An antibody Fv against a transcriptional regulator

One glutamine, just past the end of a helix in this transcriptional regulator, is met by every light-chain CDR of the starting antibody. The heavy chain lies against the helix itself, which carries both acidic and hydrophobic side chains.

Target sequence: MEKQEIKDLLEIIDQQVSSSILGGMHEKYDELEQLGYIEIHKGAVQHSASLTAAGLAHLEELRHHSV

Starting Fv: VH: QVQLVQSGAEVKKPGSSVKVSCKASGGTISNRPVSWVRQAPGQGLEWMGWIIRLFGITNYAQKFQGRVIITADESSNTAYMELNSLKSEDTAVYYCAKKETVEVYEGGRSRFKWKDIWGQGTMVTVSS VL: DIVLTQTPLSLPVSLGDQASISCRSSQSLVNENGNTSLHWYLQKPGQSPKLLIYKLSNRASGVPDRFSGSGSGTDFTLKISRVEAEDLGVYFCSQTLGNTGITFGAGTKLELK

Computed backbone of the complex, before any changes:
Amino acid sequence: MEKQEIKDLLEIIDQQVSSSILGGMHEKYDELEQLGYIEIHKGAVQHSASLTAAGLAHLEELRHHSV
Amino acid sequence: QVQLVQSGAEVKKPGSSVKVSCKASGGTISNRPVSWVRQAPGQGLEWMGWIIRLFGITNYAQKFQGRVIITADESSNTAYMELNSLKSEDTAVYYCAKKETVEVYEGGRSRFKWKDIWGQGTMVTVSS
Amino acid sequence: DIVLTQTPLSLPVSLGDQASISCRSSQSLVNENGNTSLHWYLQKPGQSPKLLIYKLSNRASGVPDRFSGSGSGTDFTLKISRVEAEDLGVYFCSQTLGNTGITFGAGTKLELK
């Protein structure tokens, strides 16, 4: 994933407009989990995601570089 | 600074449709959720759905599923909410809204905080 | 659906009073990393809503420090330490945890006695 796409996804997850994994985006969320930036929570009906401490730190770094 | 400007008030008959526009200036609407929220006269807030144009993803409240269509046009930087099969109980002010993360300096330190941006609202009146 | 119940529905105050507004959720709003997806909005007469508090206790940009949010997984409180005239209006709690979308409380009207 490119830096801008990582930033966009981490910002969307941070805004908490939906905790559910966005439809069709499972591979991208898996990559963010492998990088340590998110934690995927397996639910009975739907899976959800939240930022880790490393994800928040990386997002702050990306915010400073993006202006 | 991002601003959201909505289309003007509309009067509609039951069974018809309405499409409200929400034009952004000072920033793109494509890379973050744009939500639609309505408020009937004297009533509370009701979320209708959101769109993330960049990823082509929409999410609709269950109550509106099948009646609402939320779209966005990147070239005009405009989001739209269409509500079909209008009833008198759909009379409301309709808002578009989004959140921004802004840098704030407090005591010589930089922090990031949320700031929301709402359109001015669009009154839709459904009457026979 | 996650139901948010606000109390009181009307809160008469004098300027300078402390005010407390309650919001109760039908289920926990805490995710596994400890974040709480509970937010507060103010709608002044004739205006669009405006975000005051996000993720339980964070003040939005430009919000005075007389506003504070607190709570547990299901019981939440917004406090105003000294009510000013510009604080009058309707306060809504909102949640963004549920996978079925966003919900709002019914609102609490803060008004002069």

All structures here are modelled, and every outcome comes from comparing predicted interfaces, with nothing measured. H: and L: mark the antibody's heavy and light chains, each numbered sequentially; residues without a prefix are the target's. Each step modifies the current lead and is judged against it.

We begin with H:Phe55→Pro and L:Asn33→Asp. The CDR-H2 phenylalanine rests on Glu5, Leu9, Ile12 and Met25, and the CDR-L1 asparagine hydrogen-bonds to the Leu51 backbone. Predicted affinity is far lower. The complex cannot be placed reliably; losing the ring from a largely hydrophobic patch is a plausible cause, though the aspartate may contribute.

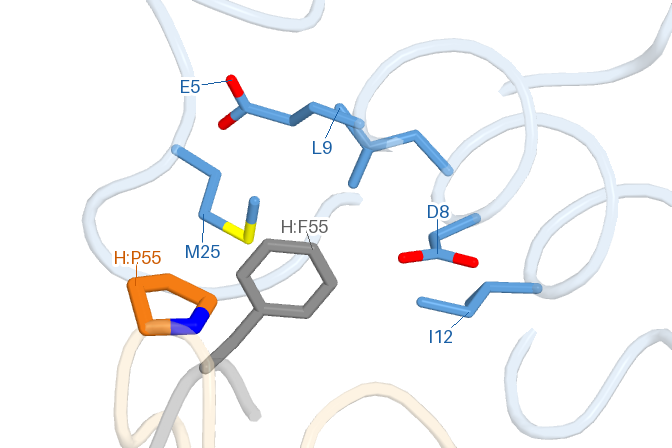
H:Phe55→Pro beside Glu5, Leu9, Ile12 and Met25, with the old side chain gray, the new one orange and target residues blue. These views use one predicted model apiece and draw its polar contacts as dashes; the discussion ignores those that don't recur across predictions.

H:Phe112→Glu replaces a CDR-H3 ring lying against Glu60, Arg63 and His64 on the C-terminal helix. This is predicted to be harmful. No dependable pose emerges, but a small polar group presumably covers these side chains less well than a ring.

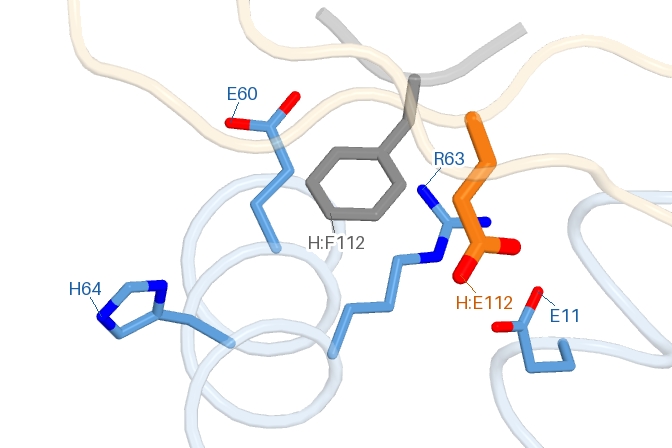
H:Phe112→Glu with Glu60, Arg63 and His64.

L:Asn35→Arg changes a CDR-L1 residue that only grazes Gln16. It is expected to help, and becomes the current lead. The arginine hydrogen-bonds to the backbone of Leu51, and its reach seems to outweigh the loss of a backbone bond between H:Lys99 and Gln15.

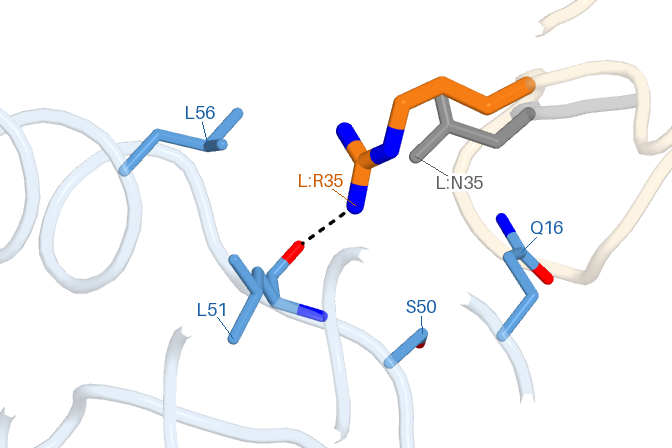
L:Asn35→Arg near Gln16, Ser50 and Leu51.

Next comes L:Lys55→Tyr in CDR-L2, where the lysine forms a salt bridge with Asp14 and bonds to its backbone. The substitution is predicted to weaken binding. Tyrosine keeps the backbone bond and leans on Gln16, but has no charge to offer. L:Arg35 pairs with Asp14 instead and lets go of Leu51, while L:Asn33 loses a bond to Ser50, so the cost probably spreads beyond the original salt bridge.

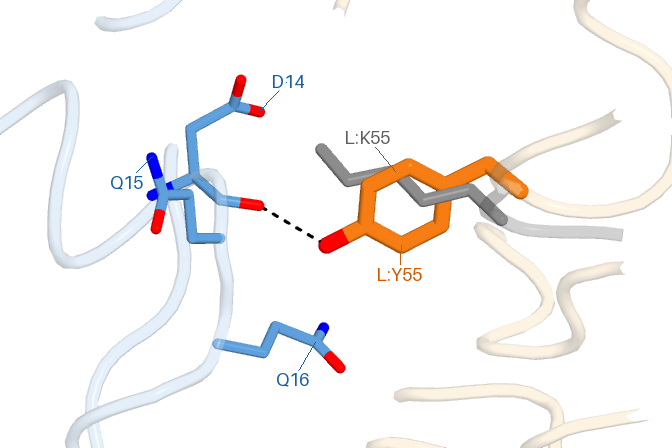
L:Lys55→Tyr with Asp14, Gln15 and Gln16.

L:Ser37→Leu and L:Asn99→Asp alter a serine hydrogen-bonded to Gln16 and a CDR-L3 asparagine that brushes Ser19 and Gln46. The pair is predicted to be harmless, but offers no gain and is not kept. Leucine packs against Gln16, and the aspartate hardly reaches Ser19. H:Lys99 regains its bond to Gln15 as H:Asn31 loses one to Asp8, so the small trades may cancel.

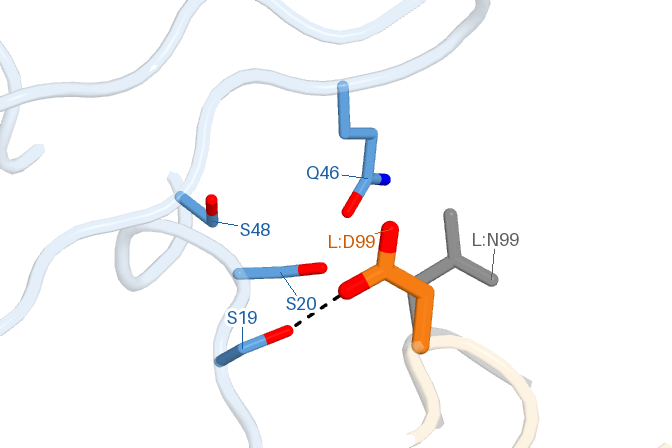
L:Asn99→Asp near Ser19, Gln46 and Ser48.

H:Pro33→His comes with H:Ser110→Met. The CDR-H1 proline sits on Val17, whereas the CDR-H3 serine makes only glancing contact with His64. Together they are expected to hurt badly. With no trustworthy pose, crowding by histidine near Val17 is only a guess, and methionine cannot be cleared.

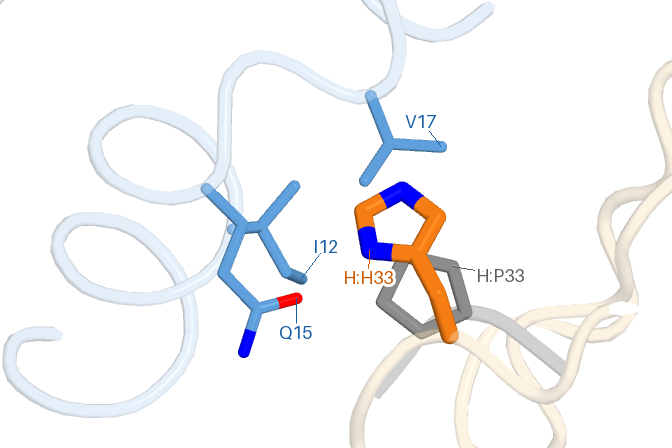
H:Pro33→His beside Ile12, Gln15 and Val17.

The following step combines H:Pro33→Leu, H:Trp50→Gln and L:Lys55→Arg. Proline and tryptophan both lie on Val17, and the lysine pairs with Asp14. Predicted affinity is much lower, again without a reliable arrangement. Arginine preserves the charge, so I suspect the disturbance around Val17, but the effects cannot be separated.

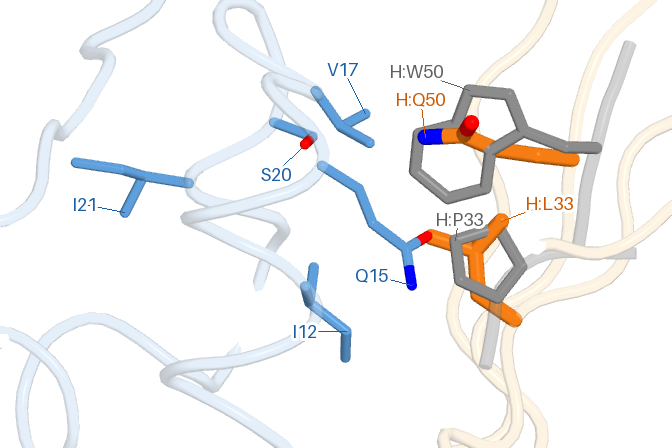
H:Trp50→Gln and H:Pro33→Leu around Ile12, Gln15 and Val17.

Now take H:Leu54→Lys, L:Asn33→Thr and L:Thr96→Asn. The leucine skims Asp8, the asparagine packs and hydrogen-bonds with Ser50, and the threonine lightly touches Gln15 and Gln16. The set is predicted to strengthen binding, and all three are carried forward. H:Lys54 makes a salt bridge with Asp8, L:Thr33 bonds to the Leu51 backbone, and L:Asn96 bonds to the Gln15 backbone while resting on Gln16. L:Ser37 loses its bond to Gln16. Turning loose contacts into matched polar ones likely pays, though no single substitution can claim the credit.

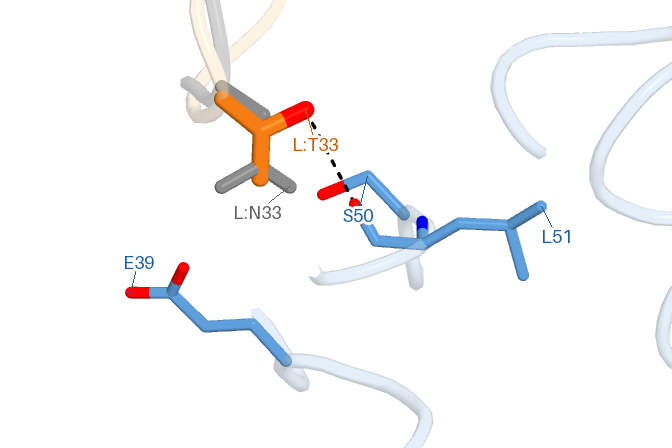
L:Asn33→Thr with Glu39, Ser50 and Leu51.

H:Phe55→Val and L:Asn99→Gly change the ring covering Glu5, Asp8, Leu9, Ile12 and Met25, and an asparagine at the fringe of Ser18 and Ser19. They are predicted to be very harmful. Valine scarcely reaches Leu22 and Met25, the pose shifts, and H:Asn31 and H:Arg32 lose contacts with Asp8. Glycine gains a backbone bond to Gln46. As with proline earlier, the missing ring is the likeliest cause, although neither replacement is tested alone.

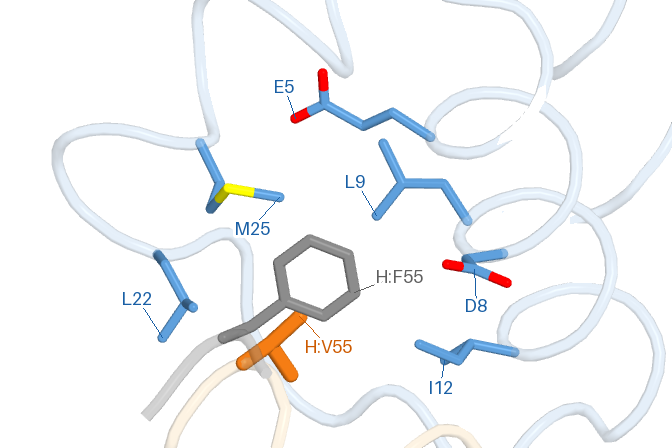
H:Phe55→Val among Leu9, Ile12, Leu22 and Met25.

H:Pro33→Ile stands alone. In the current lead this proline is in light contact with Ile12, Gln15 and Gln16. The change is expected to hurt. Isoleucine packs on Gln15 and Val17, so the contacts do not explain the loss. Proline may be holding the loop in shape, which would also fit the histidine and leucine variants.

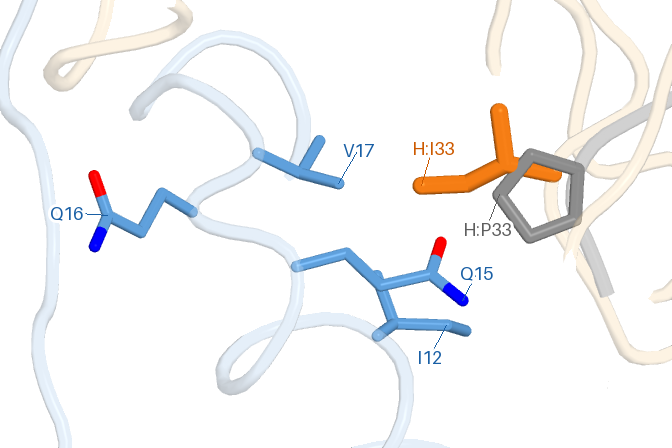
H:Pro33→Ile with Ile12, Gln15, Gln16 and Val17.

L:Asn99→Pro revisits the residue at the edge of Ser18 and Ser19. Predicted affinity is essentially unchanged, and the current lead stays. Proline settles against Ser19 and Ser48 to no evident benefit, suggesting a tolerant peripheral position.

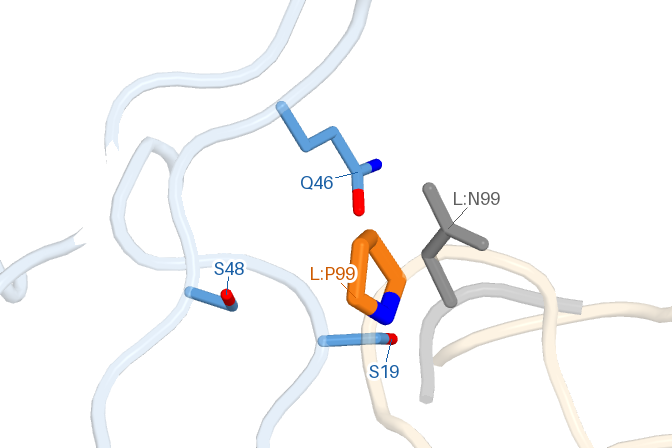
L:Asn99→Pro near Ser19, Gln46 and Ser48.

With H:Phe112→Asn, the ring being replaced rests on Arg63 and His64. This is predicted to weaken binding. Asparagine hydrogen-bonds to Glu60 and still meets Arg63, but no longer packs on His64. Taken with the glutamate result, this suggests that broad aromatic contact is worth more here than a polar partner.

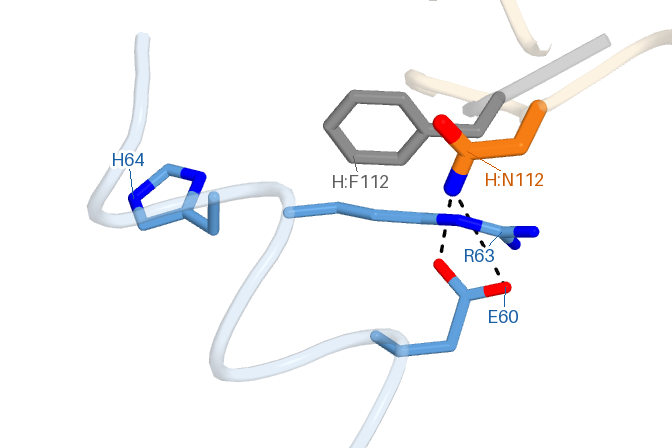
H:Phe112→Asn with Glu60, Arg63 and His64.

H:Ile57→Val trims a CDR-H2 side chain lying on Met25. It is predicted to be harmless, with no advantage, and is not adopted. Valine packs on Leu22 instead, apparently exchanging one hydrophobic contact for an equivalent one.

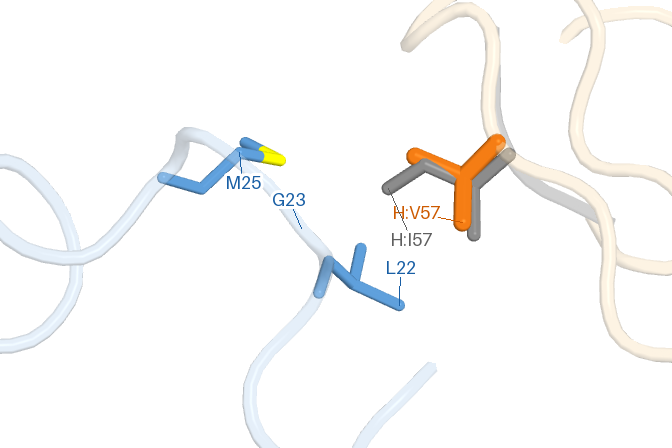
H:Ile57→Val beside Leu22 and Met25.

H:Ile52→Met and L:Gly98→Ser alter an isoleucine seated on Ile12 and a glycine just touching Ser18 and Ser19. Predicted affinity is lower. Methionine still meets Ile12 and serine reaches Ser48, but H:Asn31 and H:Arg32 lose contacts with Asp8. That loss may be the cost, and either substitution could cause it.

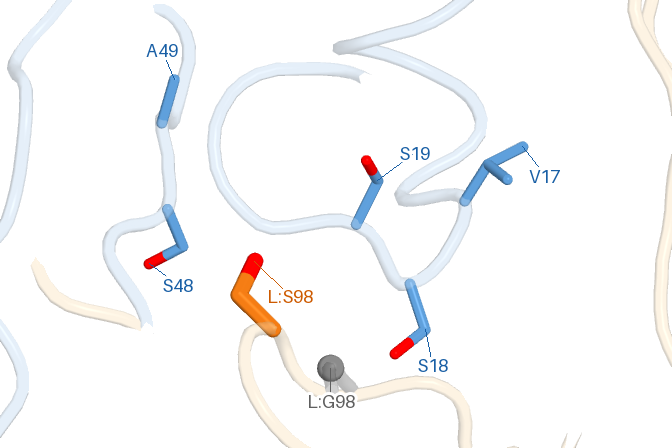
L:Gly98→Ser near Ser18, Ser19 and Ser48.

L:Glu32→Pro and L:Arg35→Gln both fall in CDR-L1. The glutamate packs on His41, and the arginine bonds to the Leu51 backbone and lies against Leu56. The pair is predicted to be helpful and becomes the current lead. Proline keeps the His41 contact, while glutamine only grazes Asp14. L:Thr33 now packs on Ser50 and Leu51 and adds a bond to Ser50. Since it already holds the Leu51 backbone, arginine may have become dispensable. Proline may also steady the loop, and it removes an acid that lay near Glu39 in the starting model; the contributions remain unresolved.

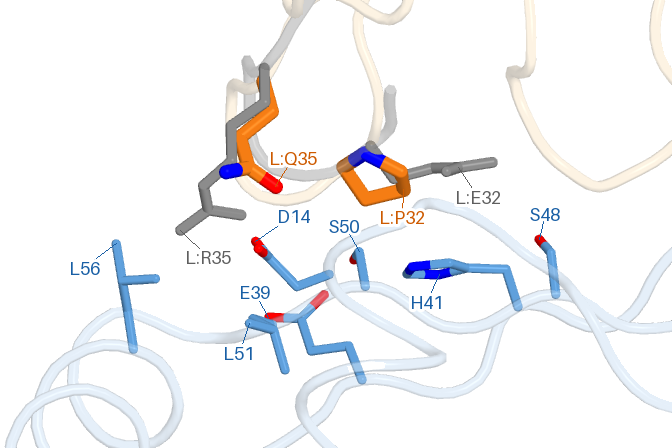
L:Glu32→Pro and L:Arg35→Gln with Asp14, Glu39, His41, Ser50 and Leu51.

This is the best design of the run, carrying H:Leu54→Lys, L:Glu32→Pro, L:Asn33→Thr, L:Asn35→Gln and L:Thr96→Asn. Its predicted affinity is far higher than the starting antibody's, though the modelled interface is only moderately certain.

Final Fv: VH: QVQLVQSGAEVKKPGSSVKVSCKASGGTISNRPVSWVRQAPGQGLEWMGWIIRKFGITNYAQKFQGRVIITADESSNTAYMELNSLKSEDTAVYYCAKKETVEVYEGGRSRFKWKDIWGQGTMVTVSS VL: DIVLTQTPLSLPVSLGDQASISCRSSQSLVNPTGQTSLHWYLQKPGQSPKLLIYKLSNRASGVPDRFSGSGSGTDFTLKISRVEAEDLGVYFCSQNLGNTGITFGAGTKLELK

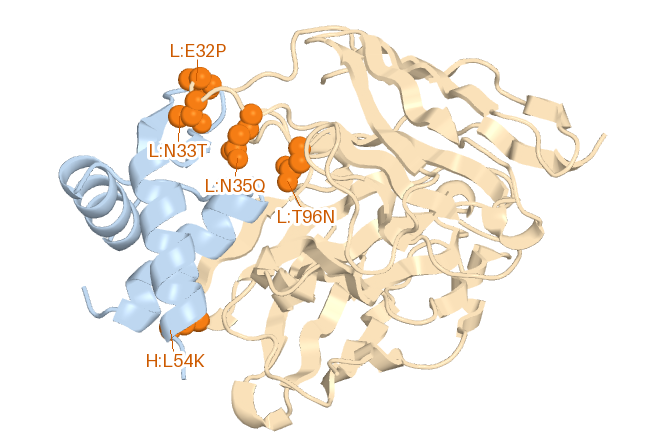
The final complex, with the target pale blue, the binder pale orange and side chains that differ from the start as orange spheres.

The predictions favor aromatic cover at two places: H:Phe55 over Leu9, Ile12 and Met25, and H:Phe112 against Arg63 and His64. Around Ile12 and Val17 they favor keeping H:Ile52, H:Trp50 and especially H:Pro33, the one tested alone. The helix's acids are best met by positive charges, with H:Arg32 and H:Lys54 at Asp8 and L:Lys55 at Asp14. Compact polar residues suit the exposed backbone, L:Asn96 at Gln15 and Gln16 and L:Thr33 at Leu51, with L:Pro32 alongside on His41. L:Asn99 and H:Ile57 allow some latitude. The changes to avoid are shrinking either phenylalanine, putting bulkier residues at H:Pro33, removing the charge facing Asp14 and loosening the heavy chain's hold on Asp8.